# A nanobody against UDP-glucose 4-epimerase

The target, UDP-glucose 4-epimerase from Bacteroidota (possibly one domain of it): MNQIKITALAKDVVRQLQNRHGRLMFHISGGCCDGTQPQCYELGEFRLGEVDIKLGDVCDCAIYTTNDQLAFWKDTELTLDVSPGKGGGFSLEAPLGVRFIMKSSKCALNS

The starting nanobody (VHH): QVQLVESGGGSVQPGGSLRLSCVVSGYTSSITVTGWFRQVPGKGLEWVSGIRIKYGDTYYADSVKGRFTISQDNAKNTVYLQMNSLKPEDTAMYYCAADDYITEDLLEFEYWGKGTQVTVSS

Predicted starting complex, target first:
Amino acid sequence: MNQIKITALAKDVVRQLQNRHGRLMFHISGGCCDGTQPQCYELGEFRLGEVDIKLGDVCDCAIYTTNDQLAFWKDTELTLDVSPGKGGGFSLEAPLGVRFIMKSSKCALNS
Amino acid sequence: QVQLVESGGGSVQPGGSLRLSCVVSGYTSSITVTGWFRQVPGKGLEWVSGIRIKYGDTYYADSVKGRFTISQDNAKNTVYLQMNSLKPEDTAMYYCAADDYITEDLLEFEYWGKGTQVTVSS
């Protein structure tokens, strides 16, 4: 799957970050549906290792995950969204007072 | 190589303030990020705050947001952590760290200081 869906709100945040920082990338290392926060970096700023696998693209930004997380994310419809709250770690959206979230079609329908 | 020396720790009562300093020396031109970490006795290392050197954007753990402020003085190669409204649970050894890159595991910074103790108690 090469393309990941994006909400209008998240697209606005990505555009704002692209204007300031140039080319971006995302990295997802957690595998929990409701707790997964993609981290956003400038392209080249994050040290990609041998365990990192490209999951797809969103707004011309590559999204990476780890090889042990690939099975969790493959074969689902994924949507990059943004919510109020504080981005964790060094994620570029954190100073804006928001956080990126990854929504999965499998997780949204469970109950 | 890159060396980091922390200072400014000490004892303070709850609600008090301290300012930590971290002097960075050696081959610093490639450093992309610096940050503060802490370790409560008997517990693991916890990321507290970080700063990207290029634009000076600042980042905080939820537990300290609004109370702690990270800043830098590039002319002095120094990073500061202003700690306000201190609580007993802020008692820990505080470490400065730096790296050329960001990694998934924030605890994998390449360069570390030896730490400075902060104690918050009545």

The site combines a largely nonpolar patch on the target (Gly89, Phe90, Leu92, Ala94, Pro95) with polar residues, including Arg20, His21, Glu42, Glu45 and Arg47. The binder meets it mainly through CDR2 and CDR3. Numbering is sequential along each chain and follows no antibody scheme.

All structures and binding effects here are computed, not measured. Each step applies several substitutions to the parent sequence, the best design so far, so no effect can be assigned to one alone.

## CDR2 and CDR3 around target Phe90

Step 1 combines Y59W, Y101K and I102V, and the variant is predicted to bind less strongly. In the parent, binder Tyr59 covers the target's nonpolar patch, Tyr101 leans on target Arg47, and Ile102 touches target Tyr41, Glu45 and Phe90. No reliable pose emerges, but tryptophan may crowd the patch, lysine may repel Arg47, and valine offers less surface. The parent stays.

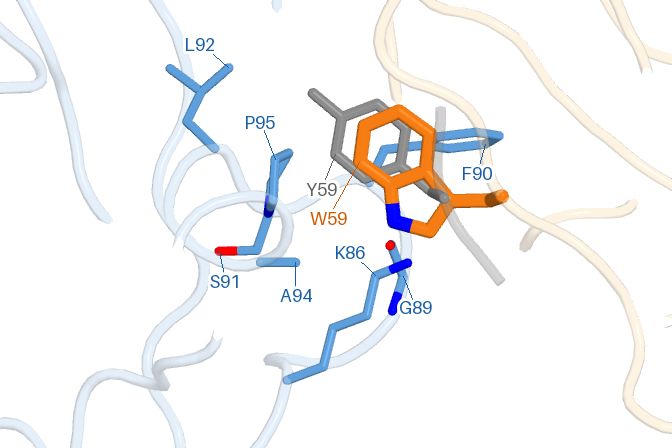
Y59W near target Gly89, Phe90 and Pro95, with the old side chain gray, the new one orange and target residues blue. Each close-up shows one of several predicted models, with close polar atoms joined by dashes; the description keeps to bonds found in a majority of the models.

Step 2 makes D57Y and T103S, and modelled binding rises. Binder Asp57 had a salt bridge to target Arg20. Tyr57 instead hydrogen-bonds to Arg20 and His21 and lies against His21, Leu92 and Pro95, a mixed surface that plausibly suits a ring with a polar tip. Binder Ser103 hydrogen-bonds to target Arg47, which threonine only touched, and binder Tyr55 gains hydrogen bonds to target His21 and Glu42. Both substitutions are carried forward.

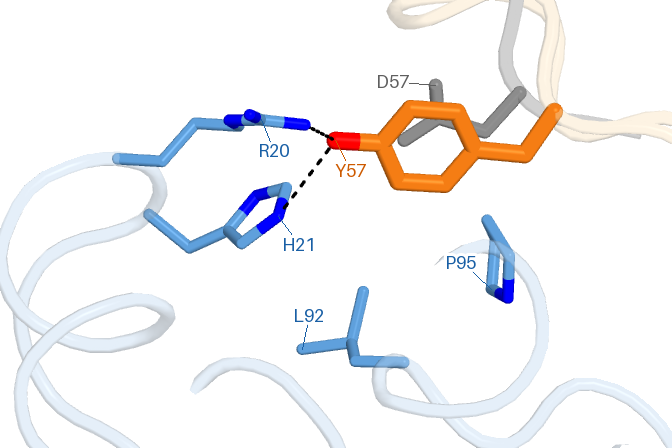
D57Y with target Arg20, His21, Leu92 and Pro95.

Step 3, R52Y with I102E, is a large predicted regression. Binder Arg52 pairs with target Glu45 and hydrogen-bonds to the Phe90 backbone. Tyrosine cannot keep that salt bridge, and Glu102 would bring like charge toward Glu45. The complex cannot be placed with confidence, and the parent stands.

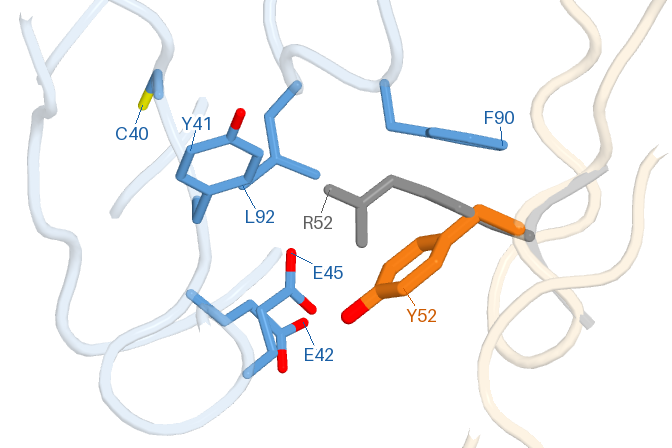
R52Y, overlaid on the parent's pose, near target Glu45, Phe90 and Leu92.

Step 4 pairs Y59G with I102V, and the variant is expected to bind far less strongly, with no dependable pose. Both substitutions trim side chains that rest on target Phe90, probably leaving it poorly covered. Glycine also forfeits binder Tyr59's hydrogen bond to the target Ser91 backbone. Neither is kept.

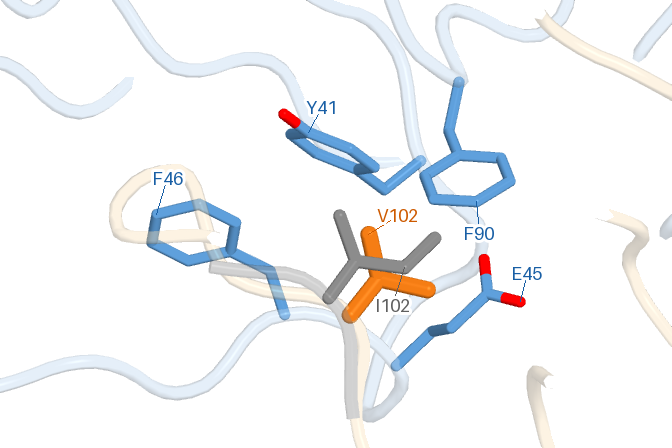
I102V beside target Tyr41, Glu45, Phe46 and Phe90.

## The length of CDR2

In step 5, with Y55R and T58S, modelled binding falls steeply and the pose is uncertain. Binder Tyr55 both touches and hydrogen-bonds to target His21 and Glu42. Arginine could pair with Glu42 but may replace the ring poorly. Binder Thr58 bonds to target Lys86 through backbone, which serine could also do. The parent stays.

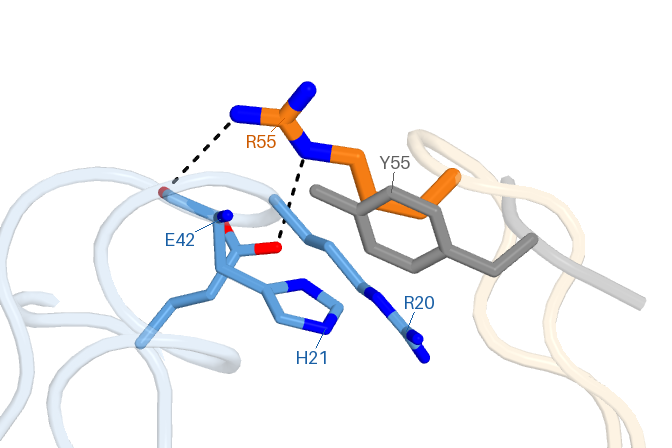
Y55R near target Arg20, His21 and Glu42.

Step 6, G50F with Y59N, is another large computed setback. Binder Gly50 only grazes target Phe90, and a ring there may lack room, while Asn59 offers little of tyrosine's surface to the nonpolar patch. No trustworthy pose tests either idea, and both substitutions are dropped.

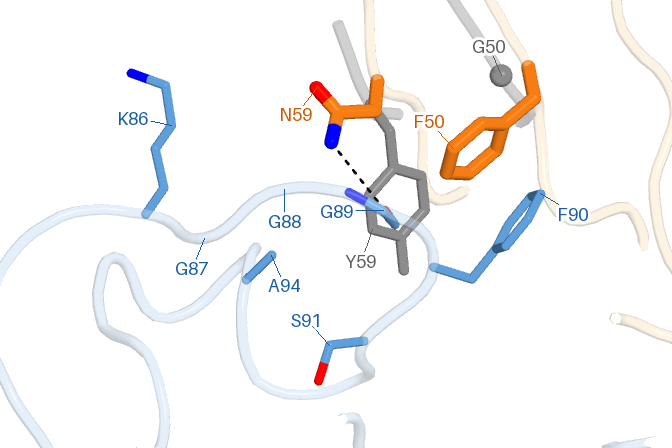
Y59N and G50F near target Gly89, Phe90, Ser91 and Ala94.

Step 7 introduces T34L and Y59L, and the variant is predicted to bind much more weakly. Binder Leu59 still meets target Gly89 and Phe90 but loses Ala94 and the hydrogen bond to Ser91, suggesting that hydrophobicity alone is insufficient. Binder Leu34 makes no lasting target contact, where threonine brushed Phe90. The parent stands.

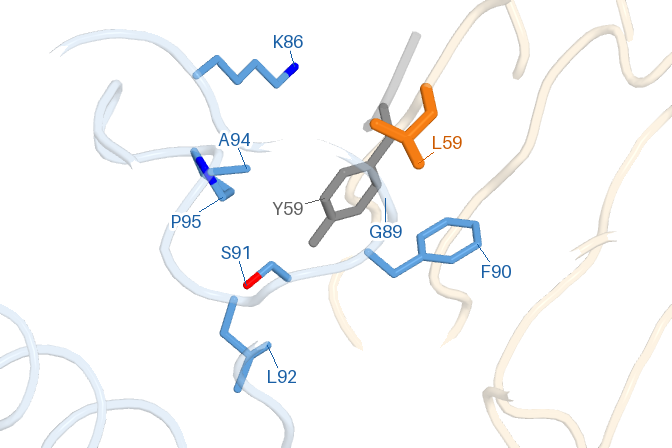
Y59L against target Gly89, Phe90, Ser91 and Ala94.

In step 8, after Y57M, D99G and F109I, modelled binding drops sharply and no clear pose remains. The substitutions remove binder Tyr57's hydrogen-bonding tip, Asp99's salt bridge to target Arg47, and the Phe109 ring on target Phe90. Any of these could matter, and none is kept.

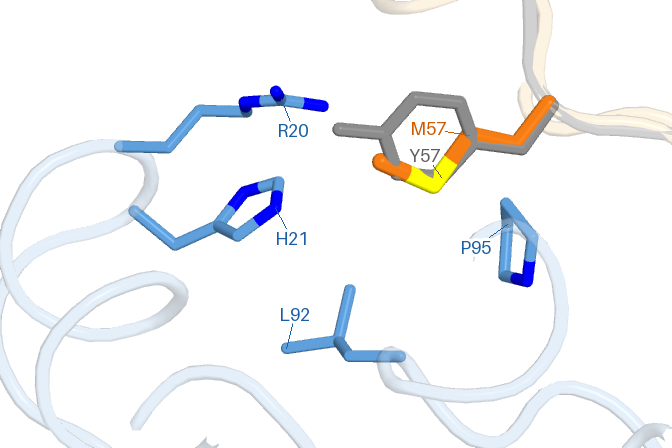
Y57M, overlaid on the parent's pose, near target Arg20, His21 and Pro95.

Step 9, comprising R52G, Y55M and L106I, is a large predicted regression with an unresolved pose. Glycine removes the binder's charged partner for target Glu45, and methionine lacks Tyr55's hydroxyl for target His21 and Glu42. These losses seem likelier causes than reshaping binder Leu106 beside target Gly89 and Phe90. The parent stays.

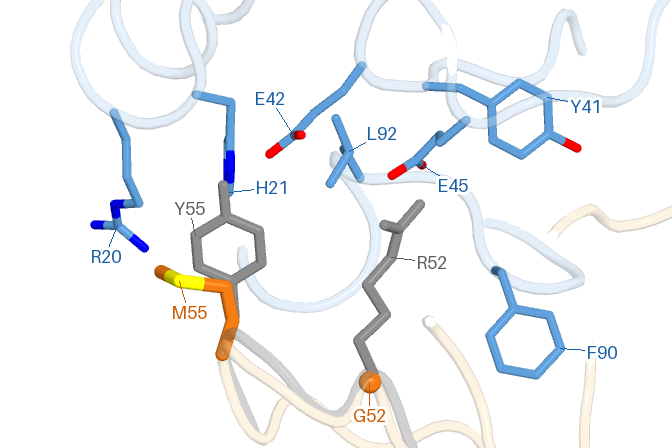
Y55M and R52G, overlaid on the parent's pose, near target His21, Glu42, Glu45 and Phe90.

## The polar rim and CDR3

Step 10 makes Y57D and L106E, and the variant is expected to bind less strongly. Binder Asp57 restores the salt bridge to target Arg20 and hydrogen-bonds to His21, but gives up Leu92 and Pro95. Binder Glu106 keeps target Gly89 and loses Phe90, while binder Tyr55 loses its hydrogen bonds. Added charge apparently does not make up for these losses, and the parent stands.

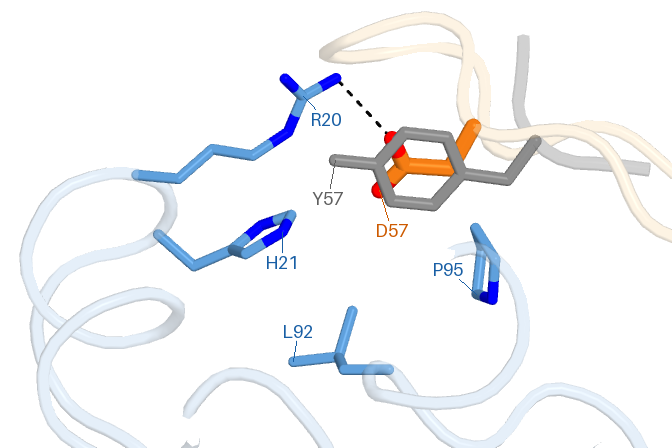
Y57D with target Arg20, His21, Leu92 and Pro95.

In step 11, with Y59Q and E104F, computed binding falls a long way, leaving no convincing pose. Glutamine lacks the flat face that binder Tyr59 lays on the nonpolar patch. Phe104 cannot make glutamate's hydrogen bond to target Ser29 and may be too bulky beside Phe46. Both are discarded.

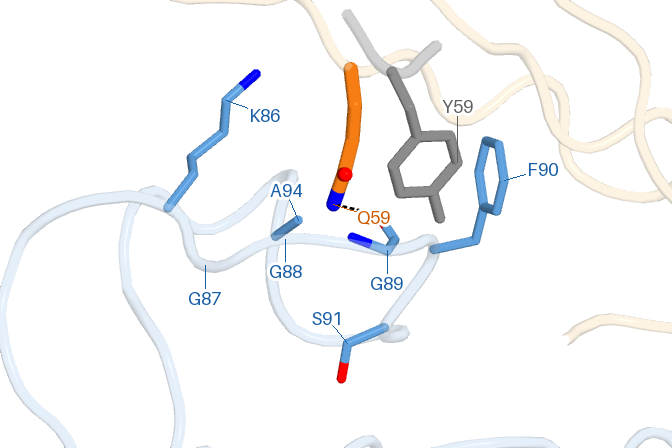
Y59Q near target Gly89, Phe90, Ser91 and Ala94.

Step 12, Y55H with I102T, is a large predicted step down. Binder His55 keeps the hydrogen bond to target Glu42 but not the one to His21. Binder Thr102 touches target Arg47 but loses isoleucine's contacts with Tyr41, Glu45 and Phe90, along with the backbone hydrogen bonds to Glu45 and Arg47. The binder's Asp99 salt bridge also goes, suggesting that CDR3 loosens. The parent stays.

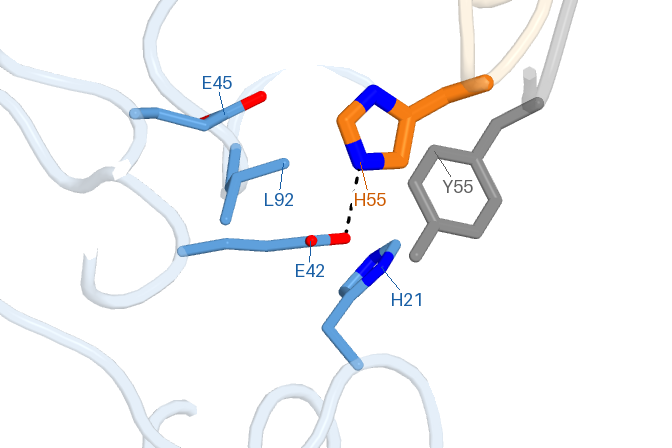
Y55H with target His21, Glu42, Glu45 and Leu92.

Step 13 combines Y55T, Y57R and F109D, and the variant is predicted to bind far less strongly, with no settled pose. Threonine is probably too short to span target His21 and Glu42, Arg57 could repel target Arg20, and Asp109 replaces a ring on target Phe90 with a charge. None is retained.

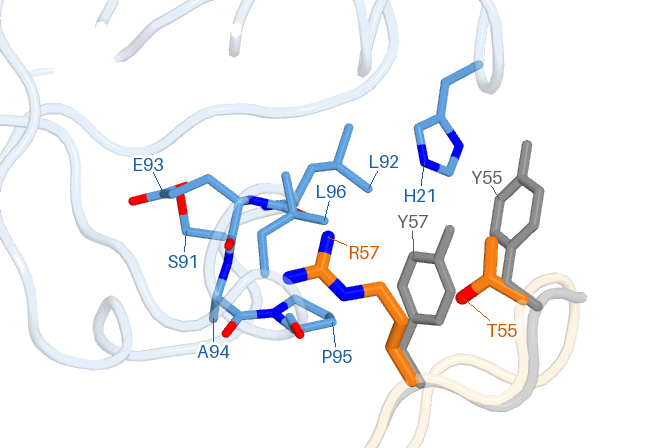
Y57R and Y55T, overlaid on the parent's pose, near target His21, Leu92 and Pro95.

In step 14, after I102Y and E104S, modelled binding rises. Binder Tyr102 keeps isoleucine's contacts and backbone hydrogen bonds and also reaches target Phe46, so a larger ring seems to suit this aromatic region. Binder Ser104 loses the hydrogen bond to target Ser29 and barely meets the surface, though it may make room for the tyrosine or ease repulsion from target Asp52. Both substitutions join the parent sequence.

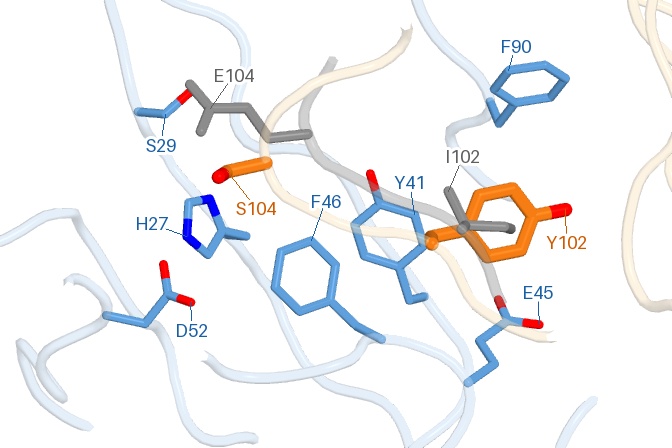
I102Y and E104S among target Ser29, Tyr41, Glu45, Phe46 and Phe90.

Step 15, Y55I with Y57F, is a large computed regression. Neither new side chain has a hydroxyl, and the hydrogen bonds from these positions to target Arg20, His21 and Glu42 vanish. Binder Ile55 only skims the target, while Phe57 leaves His21 for Lys86 and Ala94, keeping Pro95. This rim appears to need polar tips as well as bulk. The parent stands.

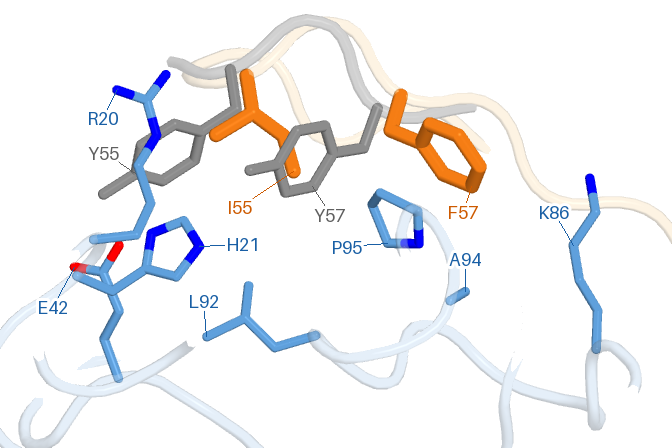
Y57F and Y55I near target Arg20, His21, Glu42 and Pro95.

## CDR1 and the neighbouring loops

Step 16 makes T32R, V33P and T34M, and the variant is predicted to bind more strongly. Binder Arg32 rests against target Glu45, which threonine hardly reached. The charges are complementary, although no salt bridge is modelled. Binder Pro33 keeps valine's contact with target Phe90 and may stiffen CDR1, while Met34 just brushes Phe90. These modest contact changes only partly explain the gain. All three are carried forward.

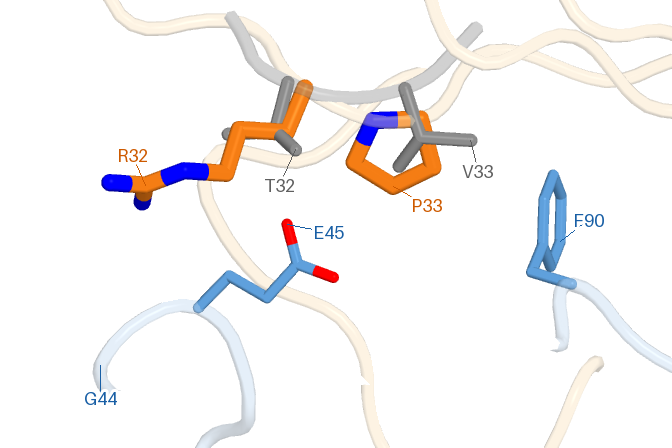
V33P and T32R beside target Gly44, Glu45 and Phe90.

In step 17, with M34W, I51Y and R52I, modelled binding drops steeply and the pose is unreliable. Isoleucine cannot reproduce binder Arg52's bonds to target Glu45 and the Phe90 backbone. Binder positions 34 and 51 scarcely meet the target, so large rings there may disturb the nanobody's own core. The parent stays.

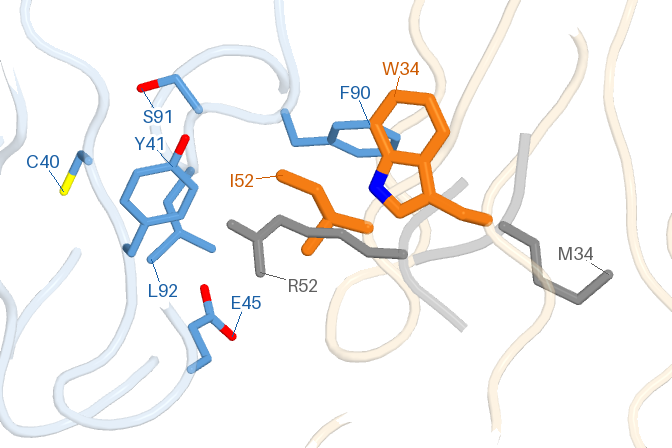
R52I and M34W, overlaid on the parent's pose, near target Glu45, Phe90 and Leu92.

Step 18, comprising Y55S, Y59P and D99S, is a predicted regression. Neither binder serine holds a steady target contact. Binder Pro59 still touches target Gly89 and Phe90 but loses Ala94 and the hydrogen bonds to the target backbone. Binder Glu110 takes over the salt bridge to target Arg47, perhaps cushioning the loss. None of the substitutions is kept.

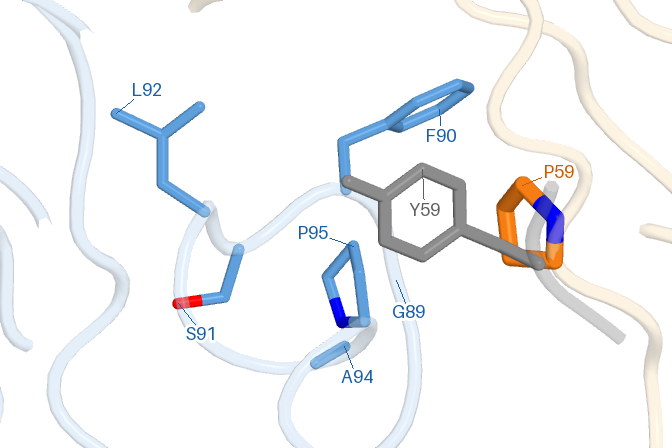
Y59P against target Gly89, Phe90, Ser91 and Ala94.

## The interface as a whole

The best design comes from step 16 and carries T32R, V33P, T34M, D57Y, I102Y, T103S and E104S. It is predicted to bind far better than the starting nanobody, with a confidently modelled interface.

Its sequence: QVQLVESGGGSVQPGGSLRLSCVVSGYTSSIRPMGWFRQVPGKGLEWVSGIRIKYGYTYYADSVKGRFTISQDNAKNTVYLQMNSLKPEDTAMYYCAADDYYSSDLLEFEYWGKGTQVTVSS

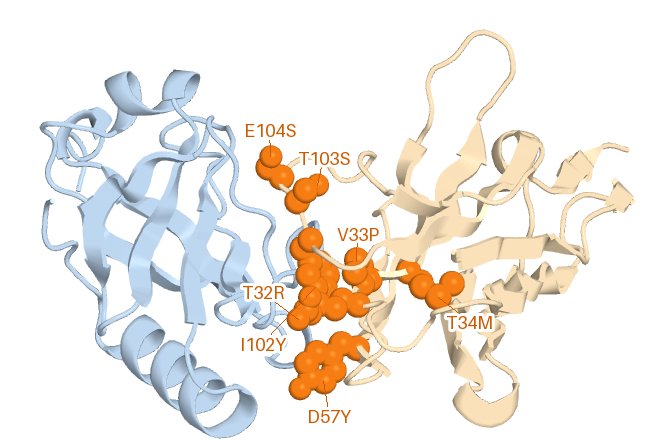
The final complex, with the target pale blue, the binder pale orange and side chains that differ from the start as orange spheres.

The predictions favor surrounding target Phe90 with nonpolar and aromatic side chains: binder Pro33, Tyr59, Tyr102, Leu106 and Phe109. Tyrosine is preferred where a ring and a hydrogen bond are both useful, at binder position 55 for target His21 and Glu42, at 57 for His21 and Pro95, and at 59 for the Gly89 to Ala94 stretch. Binder Tyr102 also holds CDR3 to target Glu45 and Arg47 through its backbone. The favored charge pairs are binder Arg52 with target Glu45 and binder Asp99 with target Arg47.

Although substitutions are only tested in groups, every variant that replaces binder Arg52, Tyr55, Tyr57 or Tyr59 is predicted to bind less well. The predictions also argue against shrinking position 102, placing acidic side chains against target Phe90, and forcing large rings into binder positions 34, 50 and 51.